# Editing a minibinder against FimT

The binder covered a helical face and the neighbouring loops of FimT, a type IV fimbrial biogenesis protein from Photobacterium. This surface mixes exposed hydrophobic side chains with polar and charged groups.

Target sequence: MILVGAAAPSFSKIIEENEIRRLATEIEWLLVQAKSEAVMRSNPVMVKVTNITGTPNVSSDWLIEASVSGGSTVISRVVGSQFPKLKISKRFNTDTITFDSLTGRPNFNGHFAFSSADNKIVKVMINNVTGRLYVCSKEGDYDYSKCS

Starting binder, 64 residues: PRERIERLIAHMEREFREGLLPPESRRFIEKLRRLAEKVETEDEEDNLMTIALAHLRVRRAEAQ

In silico complex, binder last:
């Protein structure tokens, strides 16, 4: 019976897709928490990236950390070592995005972009005009809407 | 108008009265009411909806 061959895609590809979906969820949630906590605490929240640049980082040694401005209180973090099959880059010029304490809006437009070895790119988009935070894919992969 | 955010805030007030949210949610809900009064656009309402739903997600888990 060929059912096993047709229903058994590579386990590596399944693991990679699960890492993609998990990373998208964790980054989006970190940004949403930063927005909500900035307003709740009446104190800006900073999202700082470490080892994420415009060039994809394949080493999994990166960090995204949300913390309260002017203090040491960490709200949330996403740790690169938990996503060993993925490479990540960003599109914003600084290593920090700040969420405003009055409106919860970020101070820059930009995105995080990530993919596995298949180069199917998923992005977490950050819009400072509308305050919208959302996940999309470059070509409509993984059942995400295409990035517009 | 502001129908969605006003309904969500009313829901949060009910959950607070029922003991489903921790004490710090009281001041947060009051802040949401003041912000909701100033909402003029759908984008502003969506922003507040995001803020409120994140609070519920975090604070319900802590109340358990």
């Amino acid at each position: 019976m060929i059912l096993v061959g047709a229903a058994a895609p590579s386990f590596s590809k399944i693991i990679e897709e699960n890492e993609i979906r998990r990373l998208a969820t964790e980054i989006e949630w970190l940004l949403v928490q930063a927005k909500s906590e900035a307003v709740m605490r009446s104190n800006p929240v900073m999202v700082k990236v470490t080892n994420i640049t415009g060039t994809p980082n394949v080493s999994s040694d990166w960090l995204i950390e949300a913390s309260v401005s002017g203090g040491s209180t960490v709200i949330s973090r996403v740790v690169g070592s938990q996503f060993p099959k993925l490479k990540i880059s960003k599109r914003f010029n600084t290593d920090t995005i700040t969420f405003d304490s009055l409106t919860g809006r970020p101070n820059f437009n930009g995105h995080f972009a990530f993919s596995s070895a298949d180069n199917k790119i998923v992005k977490v988009m950050i819009n400072n005009v509308t305050g919208r935070l959302y996940v999309c894919s470059k070509e409509g992969d993984y059942d995400y809407s295409k990035c517009s | 108008p502001r129908e969605r955010i006003e309904r969500l805030i009313a829901h949060m007030e009910r959950e607070f009265r029922e003991g489903l949210l921790p004490p710090e949610s009281r001041r947060f809900i009051e802040k949401l009411r003041r912000l909701a009064e100033k909402v003029e656009t759908e984008d502003e309402e969506d922003n507040l909806m995001t803020i409120a739903l994140a609070h519920l997600r975090v604070r319900r888990a802590e109340a358990q």

All structures and binding outcomes described here were computed, and none was measured. Each round began from the best design so far, and edits were carried forward only where stated.

## Round 1: A54L and R57N

The calculation strongly disfavored A54L with R57N. Binder Ala54 and Arg57, in helix 3, had both rested against target Trp29, and the variant could not be placed reliably. Leucine may have crowded the indole ring, while asparagine lacked arginine's long, flexible stem.

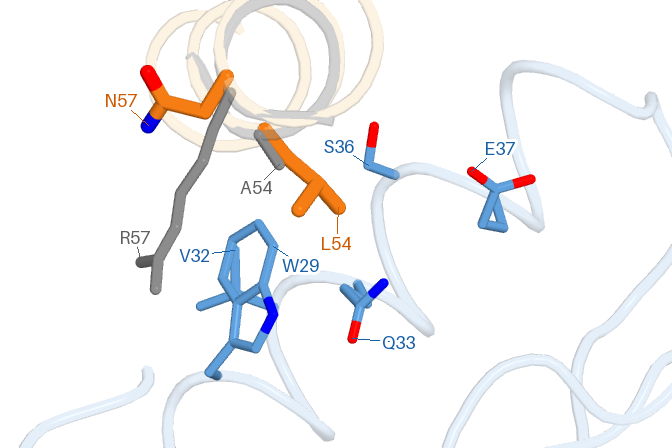
A54L and R57N laid onto the earlier pose near Trp29 and Gln33, with old side chains gray, new ones orange and target residues blue. Each close-up shows one of several predicted models, with close polar atoms joined by dashes; only those that persist from model to model count as bonds in the text.

## Round 2: T50E

T50E was expected to help and was carried forward. Binder Thr50, in helix 3, had lain against target Val32 and Lys35. Glutamate kept the valine contact and formed a salt bridge with the lysine. That pairing apparently outweighed the nearby negative charge of target Glu28 and a lost contact between binder Arg59 and target Met40.

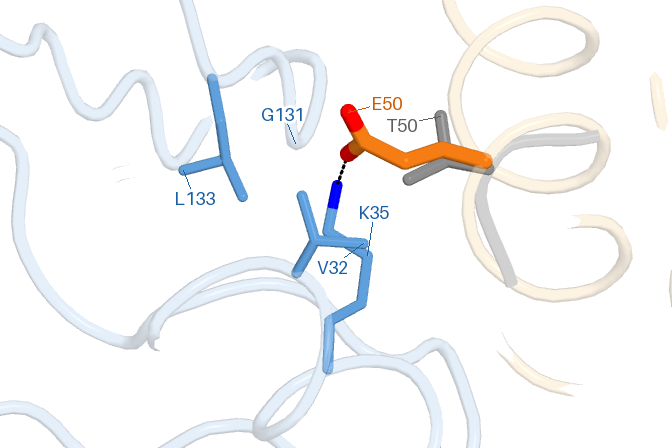
T50E beside target Val32 and Lys35.

## Round 3: A54K and V58A

With A54K and V58A, the design was far less likely to bind, by the model. Both original helix 3 residues had touched target Trp29, and no dependable complex emerged after the change. Lysine may have been too long for the space, and alanine too short to cover the ring.

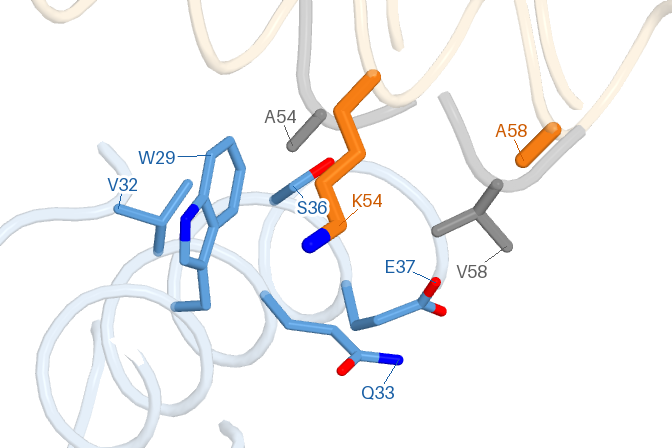
A54K and V58A near target Trp29, Val32 and Gln33.

## Round 4: L35K and E50G

L35K with E50G was expected to hurt greatly. Binder Leu35, in helix 2, had only grazed target Val39 and Leu102, while binder Glu50 had paired with target Lys35. The variant's placement was uncertain. Glycine removed the bridging group and may have loosened helix 3, but a new charge beside hydrophobic residues could also have mattered.

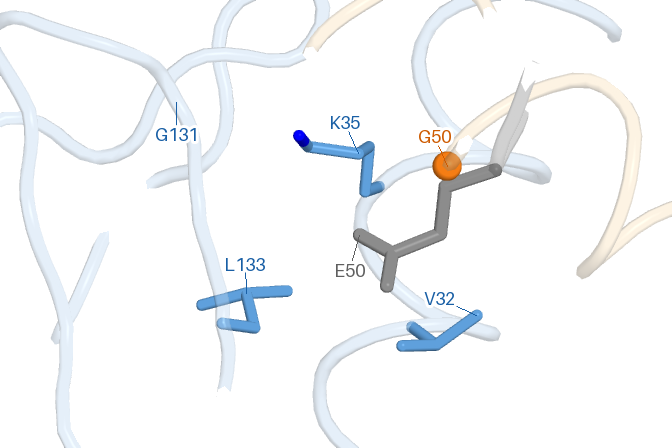
E50G beside target Val32 and Lys35.

## Round 5: N47Q

N47Q was heavily disfavored by the calculation. From helix 3, binder Asn47 had hydrogen-bonded to target Lys35 and the backbone of target Thr103. Glutamine carries the same amide one carbon farther out, yet it gave no reliable binding mode, suggesting that these bonds depended on exact reach.

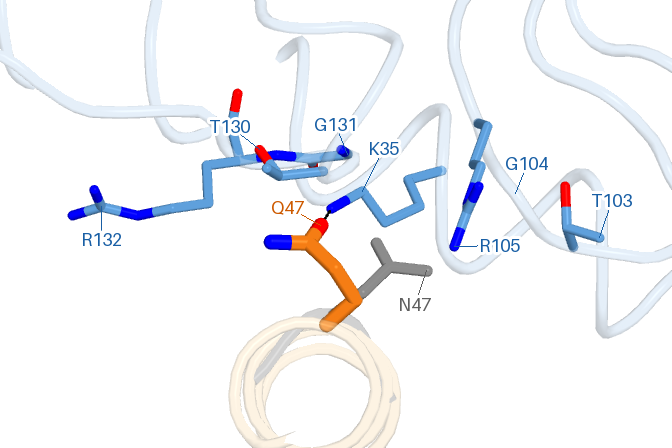
N47Q among target Lys35, Thr103 and Gly104.

## Round 6: F16Y

F16Y left predicted binding about the same and was not kept. Neither phenylalanine nor tyrosine at this helix 1 position made lasting contact with FimT, so the added hydroxyl had no evident target partner.

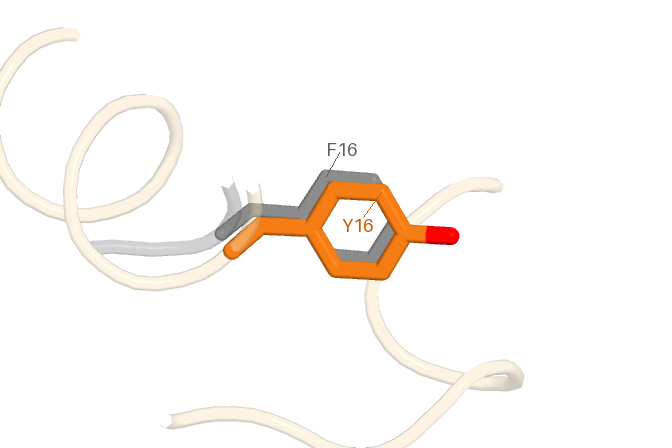
F16Y, with no target residue close enough to draw.

## Round 7: L35F and R59K

By the model, L35F and R59K made binding much less likely. Binder Arg59, in helix 3, had formed a salt bridge with target Glu37, and binder Leu35 had brushed target Val39 and Leu102. The variant found no convincing fit. Lysine kept the charge but perhaps missed arginine's geometry, or the rigid phenylalanine may have intruded.

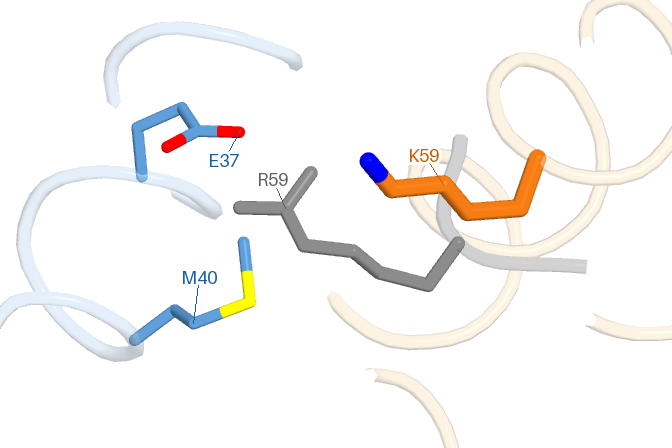
R59K near target Glu37 and Met40.

## Round 8: A54L

On its own, A54L was expected to hurt severely. Binder Ala54 had sat against target Trp29, and with leucine the model could not settle on a complex. This edit could therefore have accounted for round 1, probably because there was little room beside the ring.

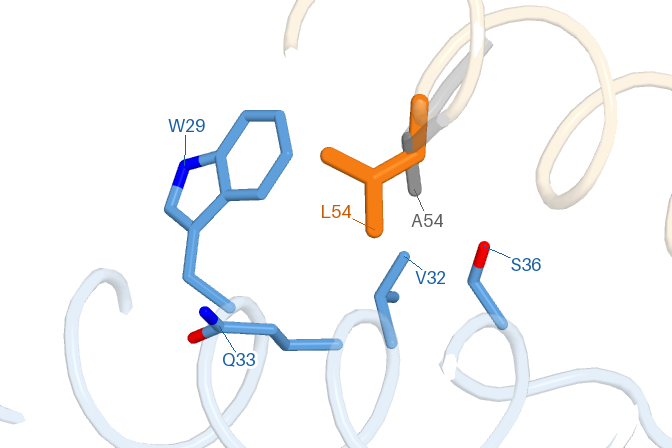
A54L beside target Trp29, Val32, Gln33 and Ser36.

## Round 9: K31Q and R59E

The pair K31Q and R59E was strongly disfavored by the calculation. Binder Lys31, in helix 2, had lain along target Val39 and hydrogen-bonded to target Ser42 and the backbones of target Val39 and Ser101. The variant had no trustworthy placement. Glutamine may have failed to sustain that network, while glutamate at binder position 59 would be expected to repel target Glu37.

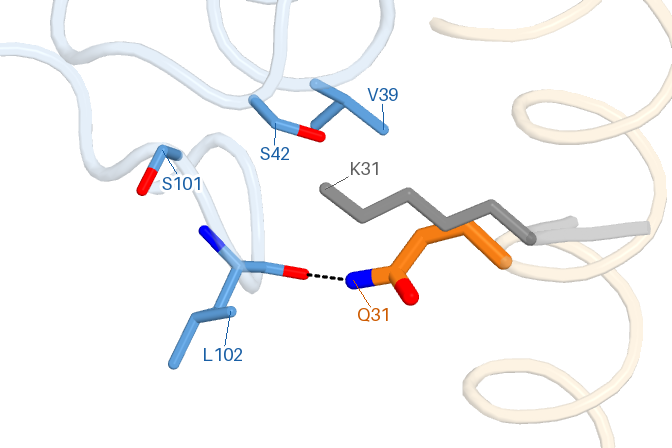
K31Q near target Val39, Ser42 and Ser101.

## Round 10: E44K

E44K was expected neither to help nor to hurt, and it was left behind. Binder Glu44, in helix 3, had formed a salt bridge with target Arg105, whereas lysine found no stable partner. The bridge presumably contributed little, as is common for ion pairs exposed to water.

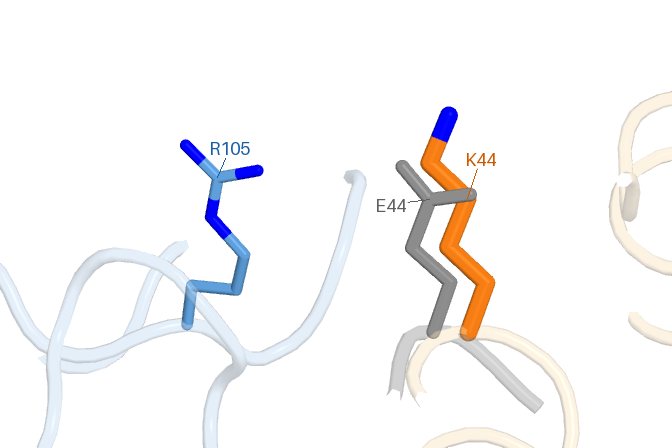
E44K beside target Arg105.

## Round 11: F28M and I51Y

F28M with I51Y made the design far less likely to bind, by the model. Binder Phe28, in helix 2, had covered target Val39 and Met40. Binder Ile51, in helix 3, had nestled among target Lys35, Ser36 and Val39, with a backbone hydrogen bond to the serine. No clear arrangement survived. Tyrosine may have been too bulky, though losing the phenylalanine ring could have contributed.

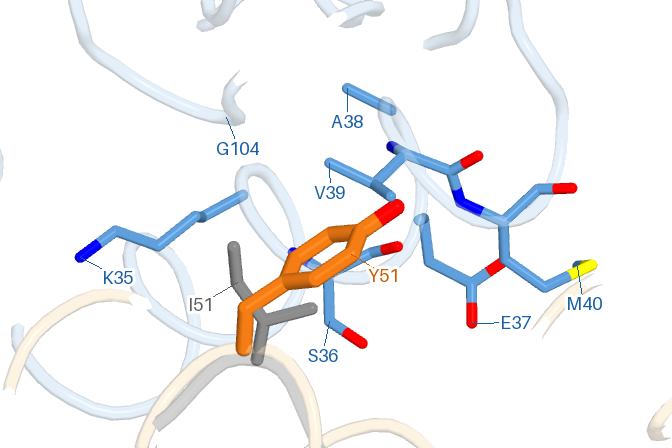
I51Y laid onto the earlier pose near target Lys35, Ser36 and Val39.

## Round 12: L35N and D43E

The calculation was largely indifferent to L35N with D43E, and neither was retained. Binder Asn35 gained a hydrogen bond to the backbone of target Leu102, and binder Lys31 gained one to that of target Met40. Binder position 43, in helix 3, touched target Thr130 with either acid. The new bonds may only have repaid the cost of displacing water.

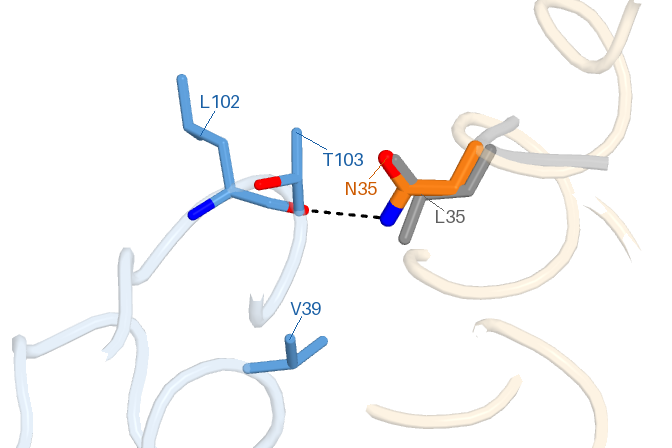
L35N near target Val39, Leu102 and Thr103.

## Round 13: K31I and H55F

Together, K31I and H55F were expected to hurt badly. Binder Ile31 lost the lysine's hydrogen bonds and merely skimmed target Val39 and Ser42. In helix 3, binder His55 had lightly touched target Ser36 and Met40; phenylalanine met the methionine more fully, as did binder Arg59. The added packing seemingly could not replace the polar network.

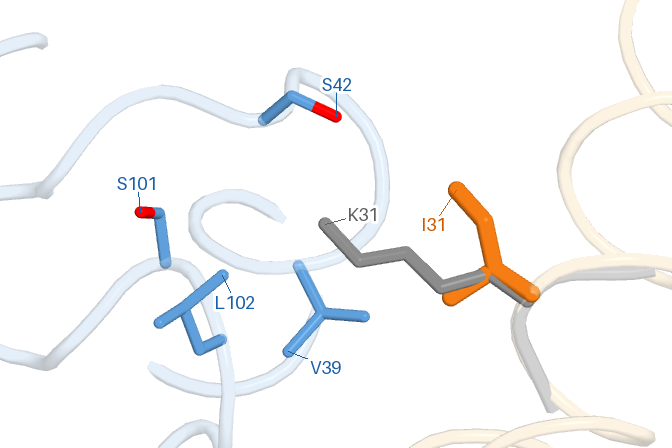
K31I near target Val39, Ser42 and Ser101.

## Round 14: E50K and H55I

The calculation heavily disfavored E50K with H55I. Binder Glu50 had bridged to target Lys35, so lysine there would bring two positive charges together. That seemed a likelier cause than altering the faint contacts of binder His55, but the variant's placement was unresolved and the edits were not separated.

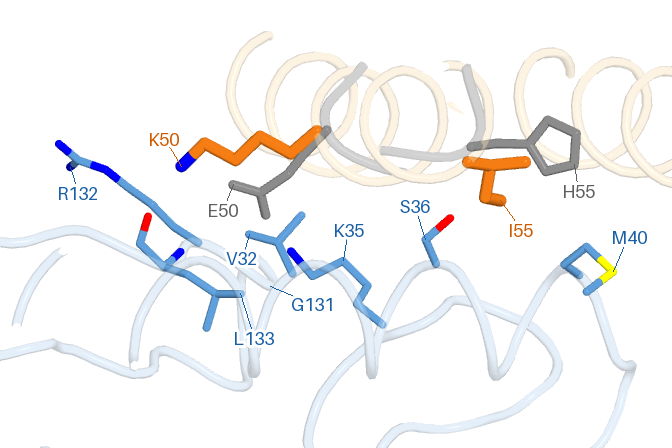
E50K and H55I laid onto the earlier pose near target Lys35, Ser36 and Met40.

## Round 15: F16Y and L35M

F16Y and L35M made binding more likely, by the model, and both were carried forward. Where binder Leu35 had made only glancing contact, methionine settled against target Val39 and Thr103. Binder Tyr16 still had no target partner and had been neutral alone, so the flexible methionine was the probable source of the gain.

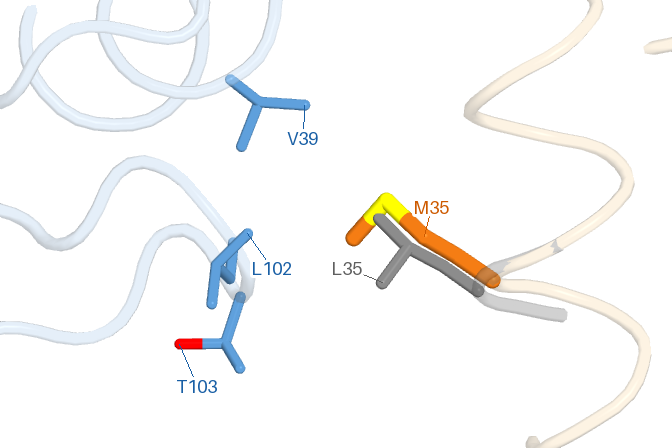
L35M beside target Val39, Leu102 and Thr103.

## Round 16: E44D and R60G

E44D with R60G was favored by the calculation over the best design so far, and both were kept. By this stage binder Glu44 no longer held a steady target contact, and aspartate made none. Neither did binder position 60, in a loop, before or after. The contacts did not explain the gain.

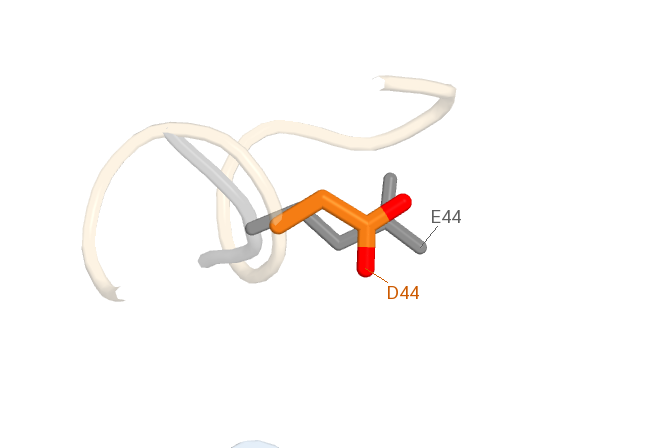
E44D, with no target residue near enough to draw.

## The final design

The overall best design carried F16Y, L35M, E44D, T50E and R60G. The calculation favored it strongly over the start and predicted its interface with confidence.

Final sequence: PRERIERLIAHMEREYREGLLPPESRRFIEKLRRMAEKVETEDDEDNLMEIALAHLRVRGAEAQ

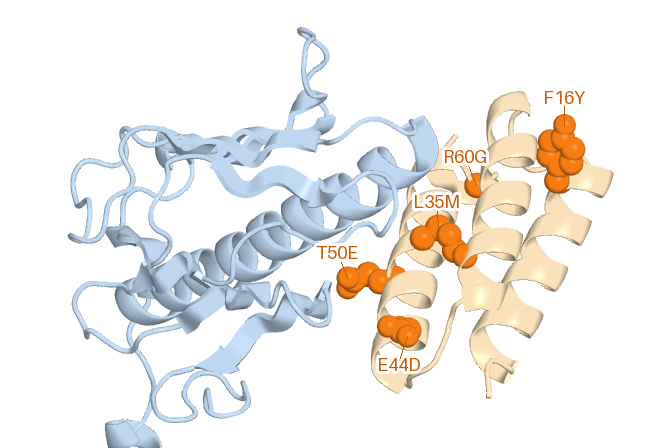
The final complex, with the target pale blue, the binder pale orange and side chains that differ from the start as orange spheres.

## What the predictions favored

In binder helix 3, the predictions favored glutamate at 50 opposite target Lys35, and the short amide of asparagine at 47 linking that lysine to the backbone of target Thr103. Target Trp29 suited a small residue at binder position 54, flanked by binder Arg57 and Val58. In helix 2, the preferred design had lysine at 31 for its hydrogen bonds and flexible, hydrophobic methionine at 35.

Binder Phe28 and Ile51 covered the patch around target Val39, and binder Arg59 paired with target Glu37. These three, like positions 31, 35, 57 and 58, were only edited alongside other residues, so their individual importance remained an inference.

The predictions argued against extra bulk at binder position 54 and a longer amide at 47. Paired edits also suggested avoiding a large ring at 51, charge reversal at 50 or 59, and trading the hydrogen bonds at 31 for hydrophobic contact.